The binder covers a largely helical face of a cupin type-2 domain-containing protein from Verticillium longisporum, along with the loops beside it. A helical minibinder of 63 residues, it meets this surface mainly through its first two helices.

Target: MPLRGPVSVTAYKKSTAEIVQIGPMTGYIYEDGSHTDTRVGCATLEIPPGVKGPPMHWHRFHDELFFIVKGTVRFSTPEGDTDLQAGELMVVPPRAVHTFSNPSETEGAEFYMTATPGYYIDYFRMLGKITADRAKLTTAETEHLMALFGTYPPEVESEP

Starting binder: MTKKEFKRARLEEIKRYAPKAKELAKKSKEFKEVLDLFVERFGLYIGDEDKDILEEFKELFKD

Every structure and binding effect here comes from computation, not measurement. Each mutant is made from, and compared with, the incumbent, the best design so far.

## Mutant 1: position 37

The edit is Leu37 to Arg, replacing a side chain that rests on the target's Met126. Probably, it leaves the binder holding the target far less tightly. Arg37 forms a salt bridge with the target's Asp122 but lies against its Arg125. Repulsion there and the lost hydrophobic contact likely outweigh the new bridge.

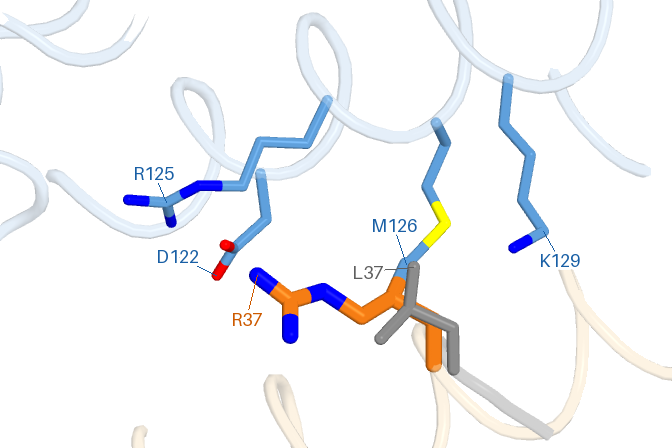
Leu37 to Arg, with the old side chain gray, the new one orange, and target Asp122, Arg125, Met126 and Lys129 blue. Here and below, any dashes link polar atoms that lie close in one sampled model; the discussion ignores those that don't recur across predictions.

## Mutant 2: positions 6 and 13

The edits are Phe6 to His and Glu13 to Leu. Phe6 touches the target's Phe61, Pro117 and Tyr119, while Glu13 forms a salt bridge with its Arg60 and a hydrogen bond with its Tyr152. Seemingly, this mutant's predicted affinity is lower than the incumbent's. His6 keeps the same neighbors, but Leu13 can make neither polar bond. That is a plausible cause, though His6 may contribute.

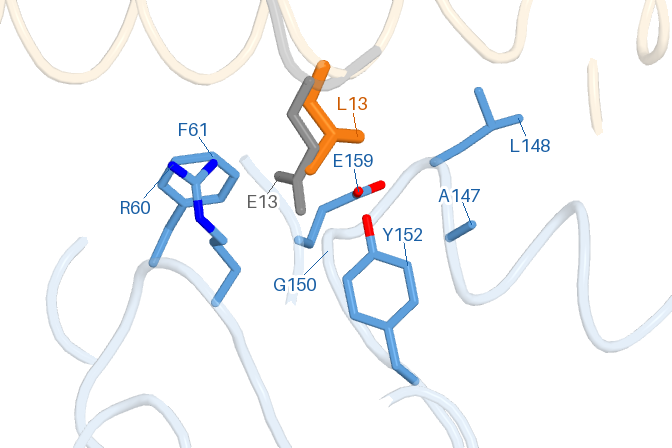
Glu13 to Leu, with target Arg60, Phe61 and Tyr152.

## Mutant 3: positions 6, 10 and 30

Here Phe6 goes to Ile, Arg10 to Lys and Glu30 to Gly. Beside Phe6, Arg10 hydrogen-bonds to the target's Tyr119 and Leu148 backbone; Glu30 touches target Ala135. The predicted call is little change in binding. Ile6 has no steady contact, Lys10 keeps only target Phe61, and Gly30 grazes target Lys129. The binder shifts, and new packing by its Leu24 and Phe31 may compensate. The incumbent stays.

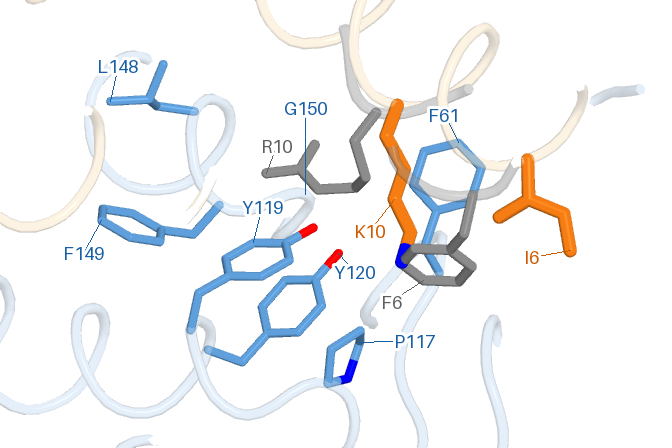
Arg10 to Lys and Phe6 to Ile, with target Phe61, Pro117, Tyr119 and Leu148.

## Mutant 4: position 14

Ile14, which only brushes the target's Leu148, goes to Ala. Once this edit is introduced, the modelled interaction weakens sharply. Ala14 makes no steady contact, and the binder's Lys3 and Arg10 lose hydrogen bonds to the target. So little direct contact hardly explains the drop; Ile14 may brace the binder's own helices.

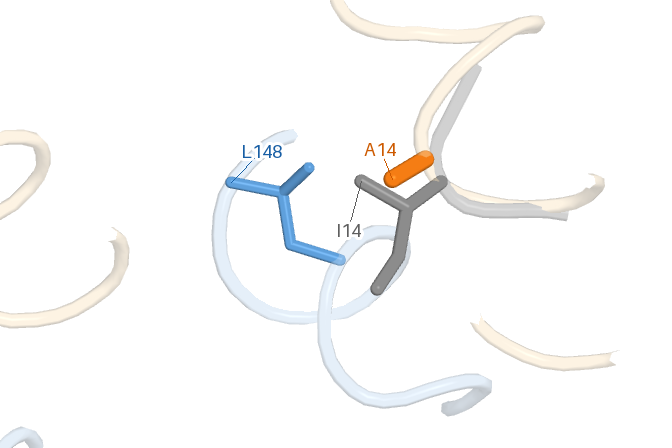
Ile14 to Ala, with target Leu148.

## Mutant 5: position 6

Phe6 to Tyr adds a hydroxyl to the ring lying against the target's Phe61, Pro117 and Tyr119. The computed outcome for engagement of the target is a loss. Of those partners, Tyr6 retains only Phe61. Since Ile6 gave up all of them in a mutant that held level, the trouble may be accommodating the hydroxyl more than losing contacts.

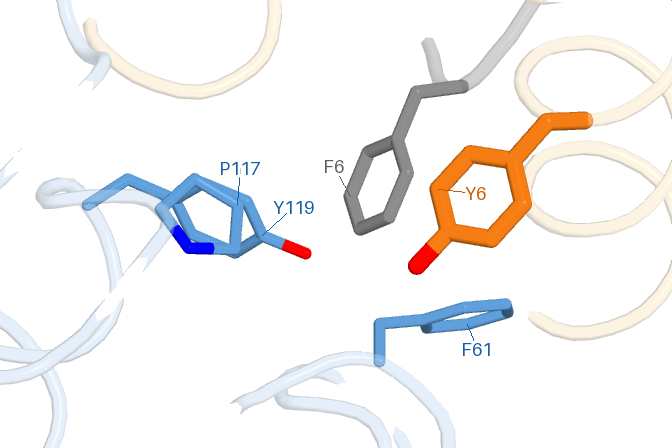
Phe6 to Tyr, with target Phe61, Pro117 and Tyr119.

## Mutant 6: positions 9, 13 and 41

The edits are Ala9 to Arg, Glu13 to Met and Arg41 to Asp. Ala9 touches the target's Phe61, Glu13 pairs with its Arg60, and Arg41 bridges to its Asp32 and Asp122. Probably, these edits leave the binder bound much more loosely. The model cannot place it reliably, so new contacts are unknown. Removing salt bridges and setting an acid opposite aspartates are plausible causes.

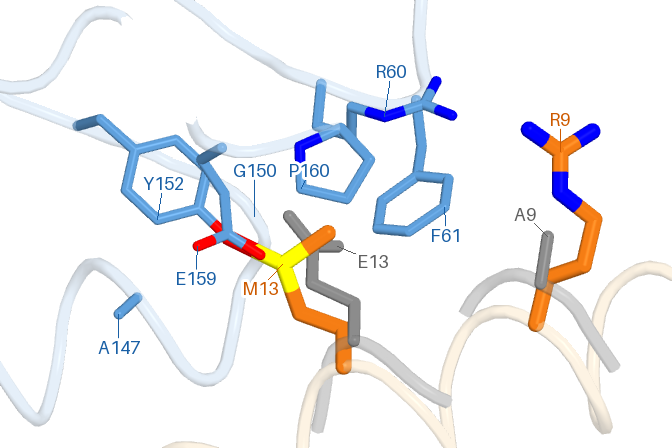
Glu13 to Met and Ala9 to Arg, with target Arg60, Phe61 and Tyr152.

## Mutant 7: positions 20, 38 and 61

Lys20 goes to Met, Phe38 to Met, and the binder's own Phe61 to Leu. Lys20 touches target His144, Phe38 sits on target Met126, Leu148 and Phe149, and binder Phe61 has no steady partner. Seemingly, computed affinity is far below the incumbent's. Met20 keeps its contact and Leu61 makes none, while Met38 loses Leu148. A flexible chain may fill this hydrophobic patch poorly, although the third-helix edit could also disturb the fold.

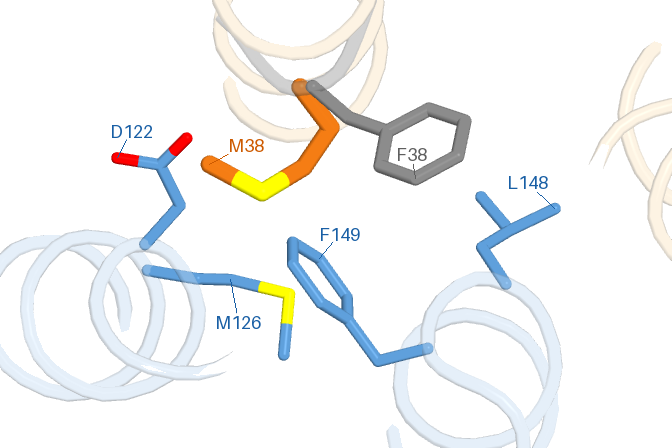
Phe38 to Met, with target Met126, Leu148 and Phe149.

## Mutant 8: positions 34, 37 and 41

The edits are Val34 to Asp, Leu37 to Met and Arg41 to Tyr. Val34 lies on the target's Met126, Ile130 and Leu145, Leu37 shares Met126, and Arg41 pairs with the target's aspartates. The predicted call is greatly reduced binding. No trustworthy arrangement emerges. Burying an acid among hydrophobic residues and giving up the salt bridges could each be costly.

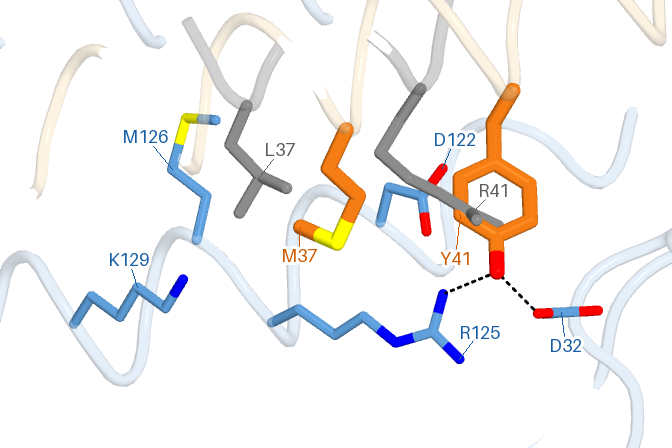
Arg41 to Tyr and Leu37 to Met, with target Asp32, Asp122 and Met126.

## Mutant 9: positions 30 and 37

Glu30 to Leu and Leu37 to Phe replace residues touching the target's Ala135 and Met126, respectively. Once they are introduced, the predicted interaction strengthens. Leu30 reaches target Leu137, and Phe37 spreads across target Asp122, Arg125 and Lys129. The binder's Phe31 also gains target His144 and Leu145. Broader nonpolar packing, without added positive charge, likely helps. Both edits carry forward, their separate contributions unknown.

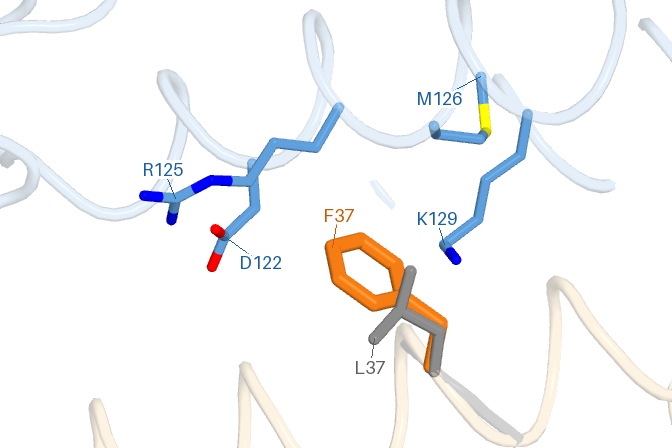
Leu37 to Phe, with target Asp122, Arg125, Met126 and Lys129.

## Mutant 10: positions 24, 28 and 34

The edits are Leu24 to Phe, Ser28 to Asn and Val34 to Leu. Leu24 touches the target's Glu141 and His144, Ser28 now only skims its Leu137 and Glu141, and Val34 meets its Met126, Lys129 and Leu145. The modelled outcome for engagement is an improvement. Phe24 adds target Ala140, Asn28 hydrogen-bonds to Glu141 and the target's Lys136 backbone, and Leu34 keeps Lys129 and Leu145. Together the larger side chains seem to close gaps, and all three enter the incumbent.

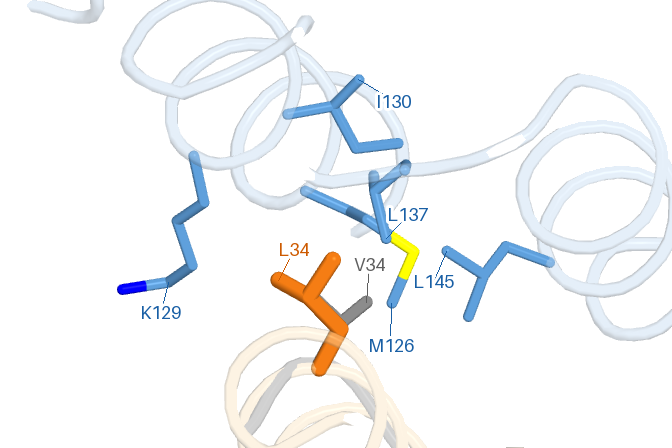
Val34 to Leu, with target Met126, Lys129 and Leu145.

## Mutant 11: position 35

Leu35 to Asp changes a residue at the edge of the target's Leu148. Probably, it leaves the binder gripping far less tightly. Asp35 is just as marginal a contact, but the binder's Arg10, Lys20 and Phe31 each lose packing. A charge in what may be the binder's core could unsettle the helices.

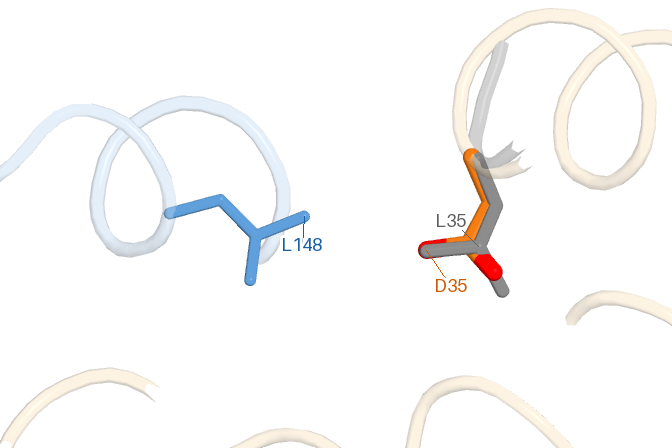
Leu35 to Asp, with target Leu148.

## Mutant 12: positions 17 and 28

Tyr17 goes to Glu and Asn28 to Gln. Tyr17 lies across the target's His144, Ala147 and Tyr152, and Asn28 bonds to its Lys136 and Glu141. Seemingly, predicted affinity falls below the incumbent's. Glu17 hydrogen-bonds to His144 and touches Ala147 but loses Tyr152, while Gln28 touches Glu141 without either hydrogen bond. The missing ring, the overlong amide, or both may be responsible.

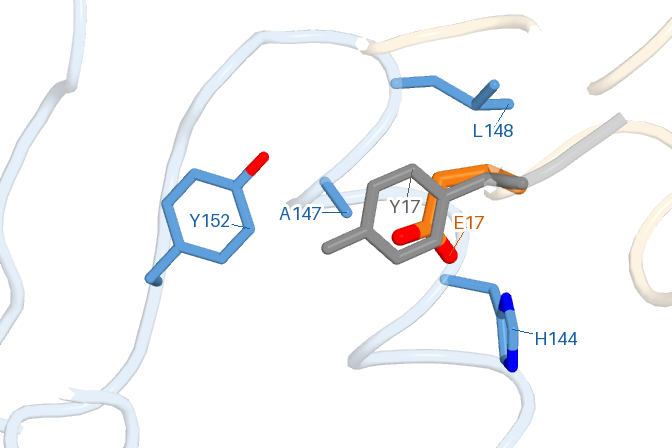
Tyr17 to Glu, with target His144, Ala147 and Tyr152.

## Mutant 13: position 41

Arg41 to Leu alters the residue that forms salt bridges with the target's Asp32 and Asp122. The predicted call is reduced binding. Leu41 still touches Asp122 but cannot pair with either acid. This lone edit suggests that positive charge is useful here despite the target's nearby Arg125, consistent with the earlier Asp41 and Tyr41 mutants.

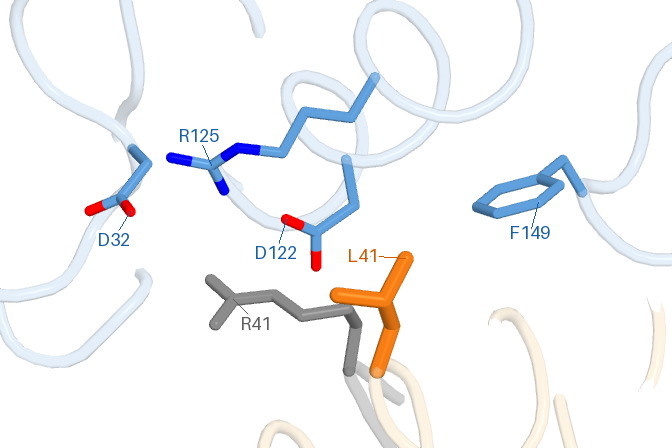
Arg41 to Leu, with target Asp32, Asp122 and Arg125.

## Mutant 14: positions 37, 38 and 49

The edits are Phe37 to Ser, Phe38 to Met and Glu49 to Trp. Phe37 covers the target's Asp122, Arg125, Met126 and Lys129, Phe38 meets its Leu148 and Phe149, and Glu49 pairs with its Arg4. Once they are introduced, the computed interaction weakens greatly. Ser37 has no steady contact, Met38 keeps its partners, and Trp49 trades the salt bridge for packing on the target's N-terminus. The uncovered patch at 37 is a likely contributor.

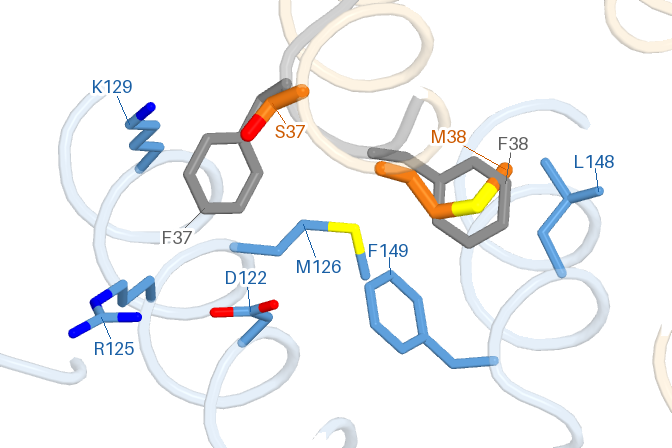
Phe38 to Met and Phe37 to Ser, with target Arg125, Met126, Leu148 and Phe149.

## Mutant 15: positions 14 and 38

Ile14 goes to Tyr and Phe38 to Leu. Ile14 grazes the target's Leu148, and Phe38 rests on that residue and Phe149. The predicted outcome for engagement is a large loss. Tyr14 now presses on Leu148 and Leu38 adds target Met126, yet the binder's Arg10 and Glu13 lose contacts. Added contact need not mean better fit: these edits may upset how the helices sit together.

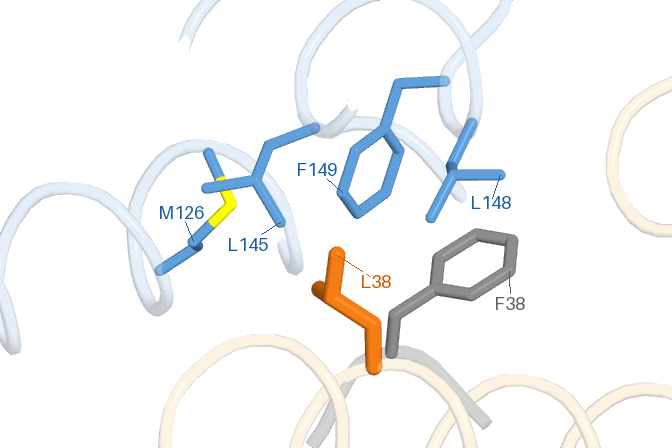
Phe38 to Leu, with target Met126, Leu148 and Phe149.

## Mutant 16: position 10

Arg10 to Gln replaces a residue that touches the target's Phe61, Tyr119 and Phe149 and hydrogen-bonds to Tyr119 and the Leu148 backbone. Probably, it leaves the binder holding the target more tightly. Gln10 keeps Phe61 and hydrogen-bonds to target Tyr120 instead. Neighboring binder residues lose some packing, so contacts alone do not explain the gain; a neutral amide may be easier to bury among aromatic rings. The edit is kept.

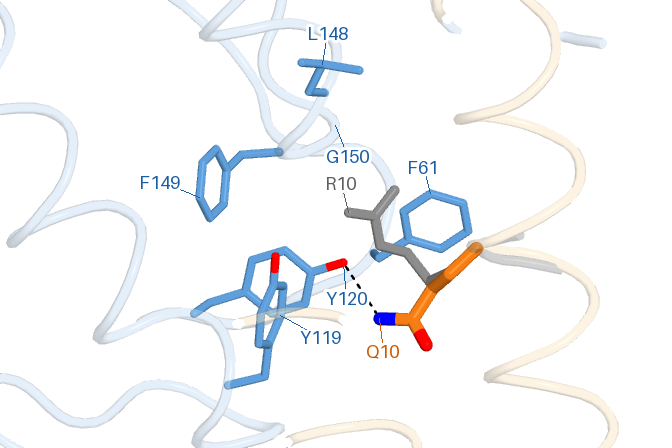
Arg10 to Gln, with target Phe61, Tyr119, Tyr120 and Phe149.

## What this target asks of a binder

The best design is mutant 16, which carries Gln10, Phe24, Asn28, Leu30, Leu34 and Phe37. It is predicted to bind far better than the start, with a confidently modelled interface.

Final binder: MTKKEFKRAQLEEIKRYAPKAKEFAKKNKLFKELLDFFVERFGLYIGDEDKDILEEFKELFKD

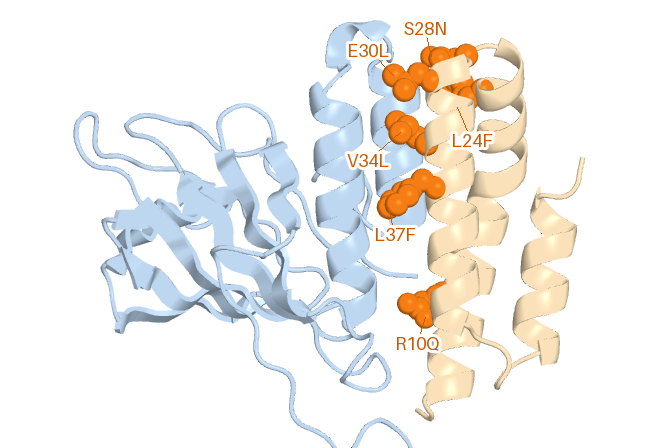
The final complex, with the target pale blue, the binder pale orange, and side chains that differ from the start as orange spheres.

The predictions favor broad hydrophobic coverage of the target's helices from Met126 to Phe149, supplied by the binder's Tyr17, Phe24, Leu30, Phe31, Leu34, Phe37 and Phe38. Around this they favor matched polar groups on the binder: Gln10 toward target Tyr120, Glu13 toward Arg60, Asn28 toward Glu141 and the Lys136 backbone, and Arg41 toward Asp32 and Asp122. The evidence is clearest at positions 10 and 41, which were edited alone; support for the others comes from grouped edits or modelled contacts.

The predictions also favor keeping the binder's Ile14 and Leu35, slight as their target contacts are. They argue against Arg at 37, Tyr at 6, acid at 35 and losing the charge at 41, and, less directly, against acid at 34 or replacing the rings at 17, 37 and 38.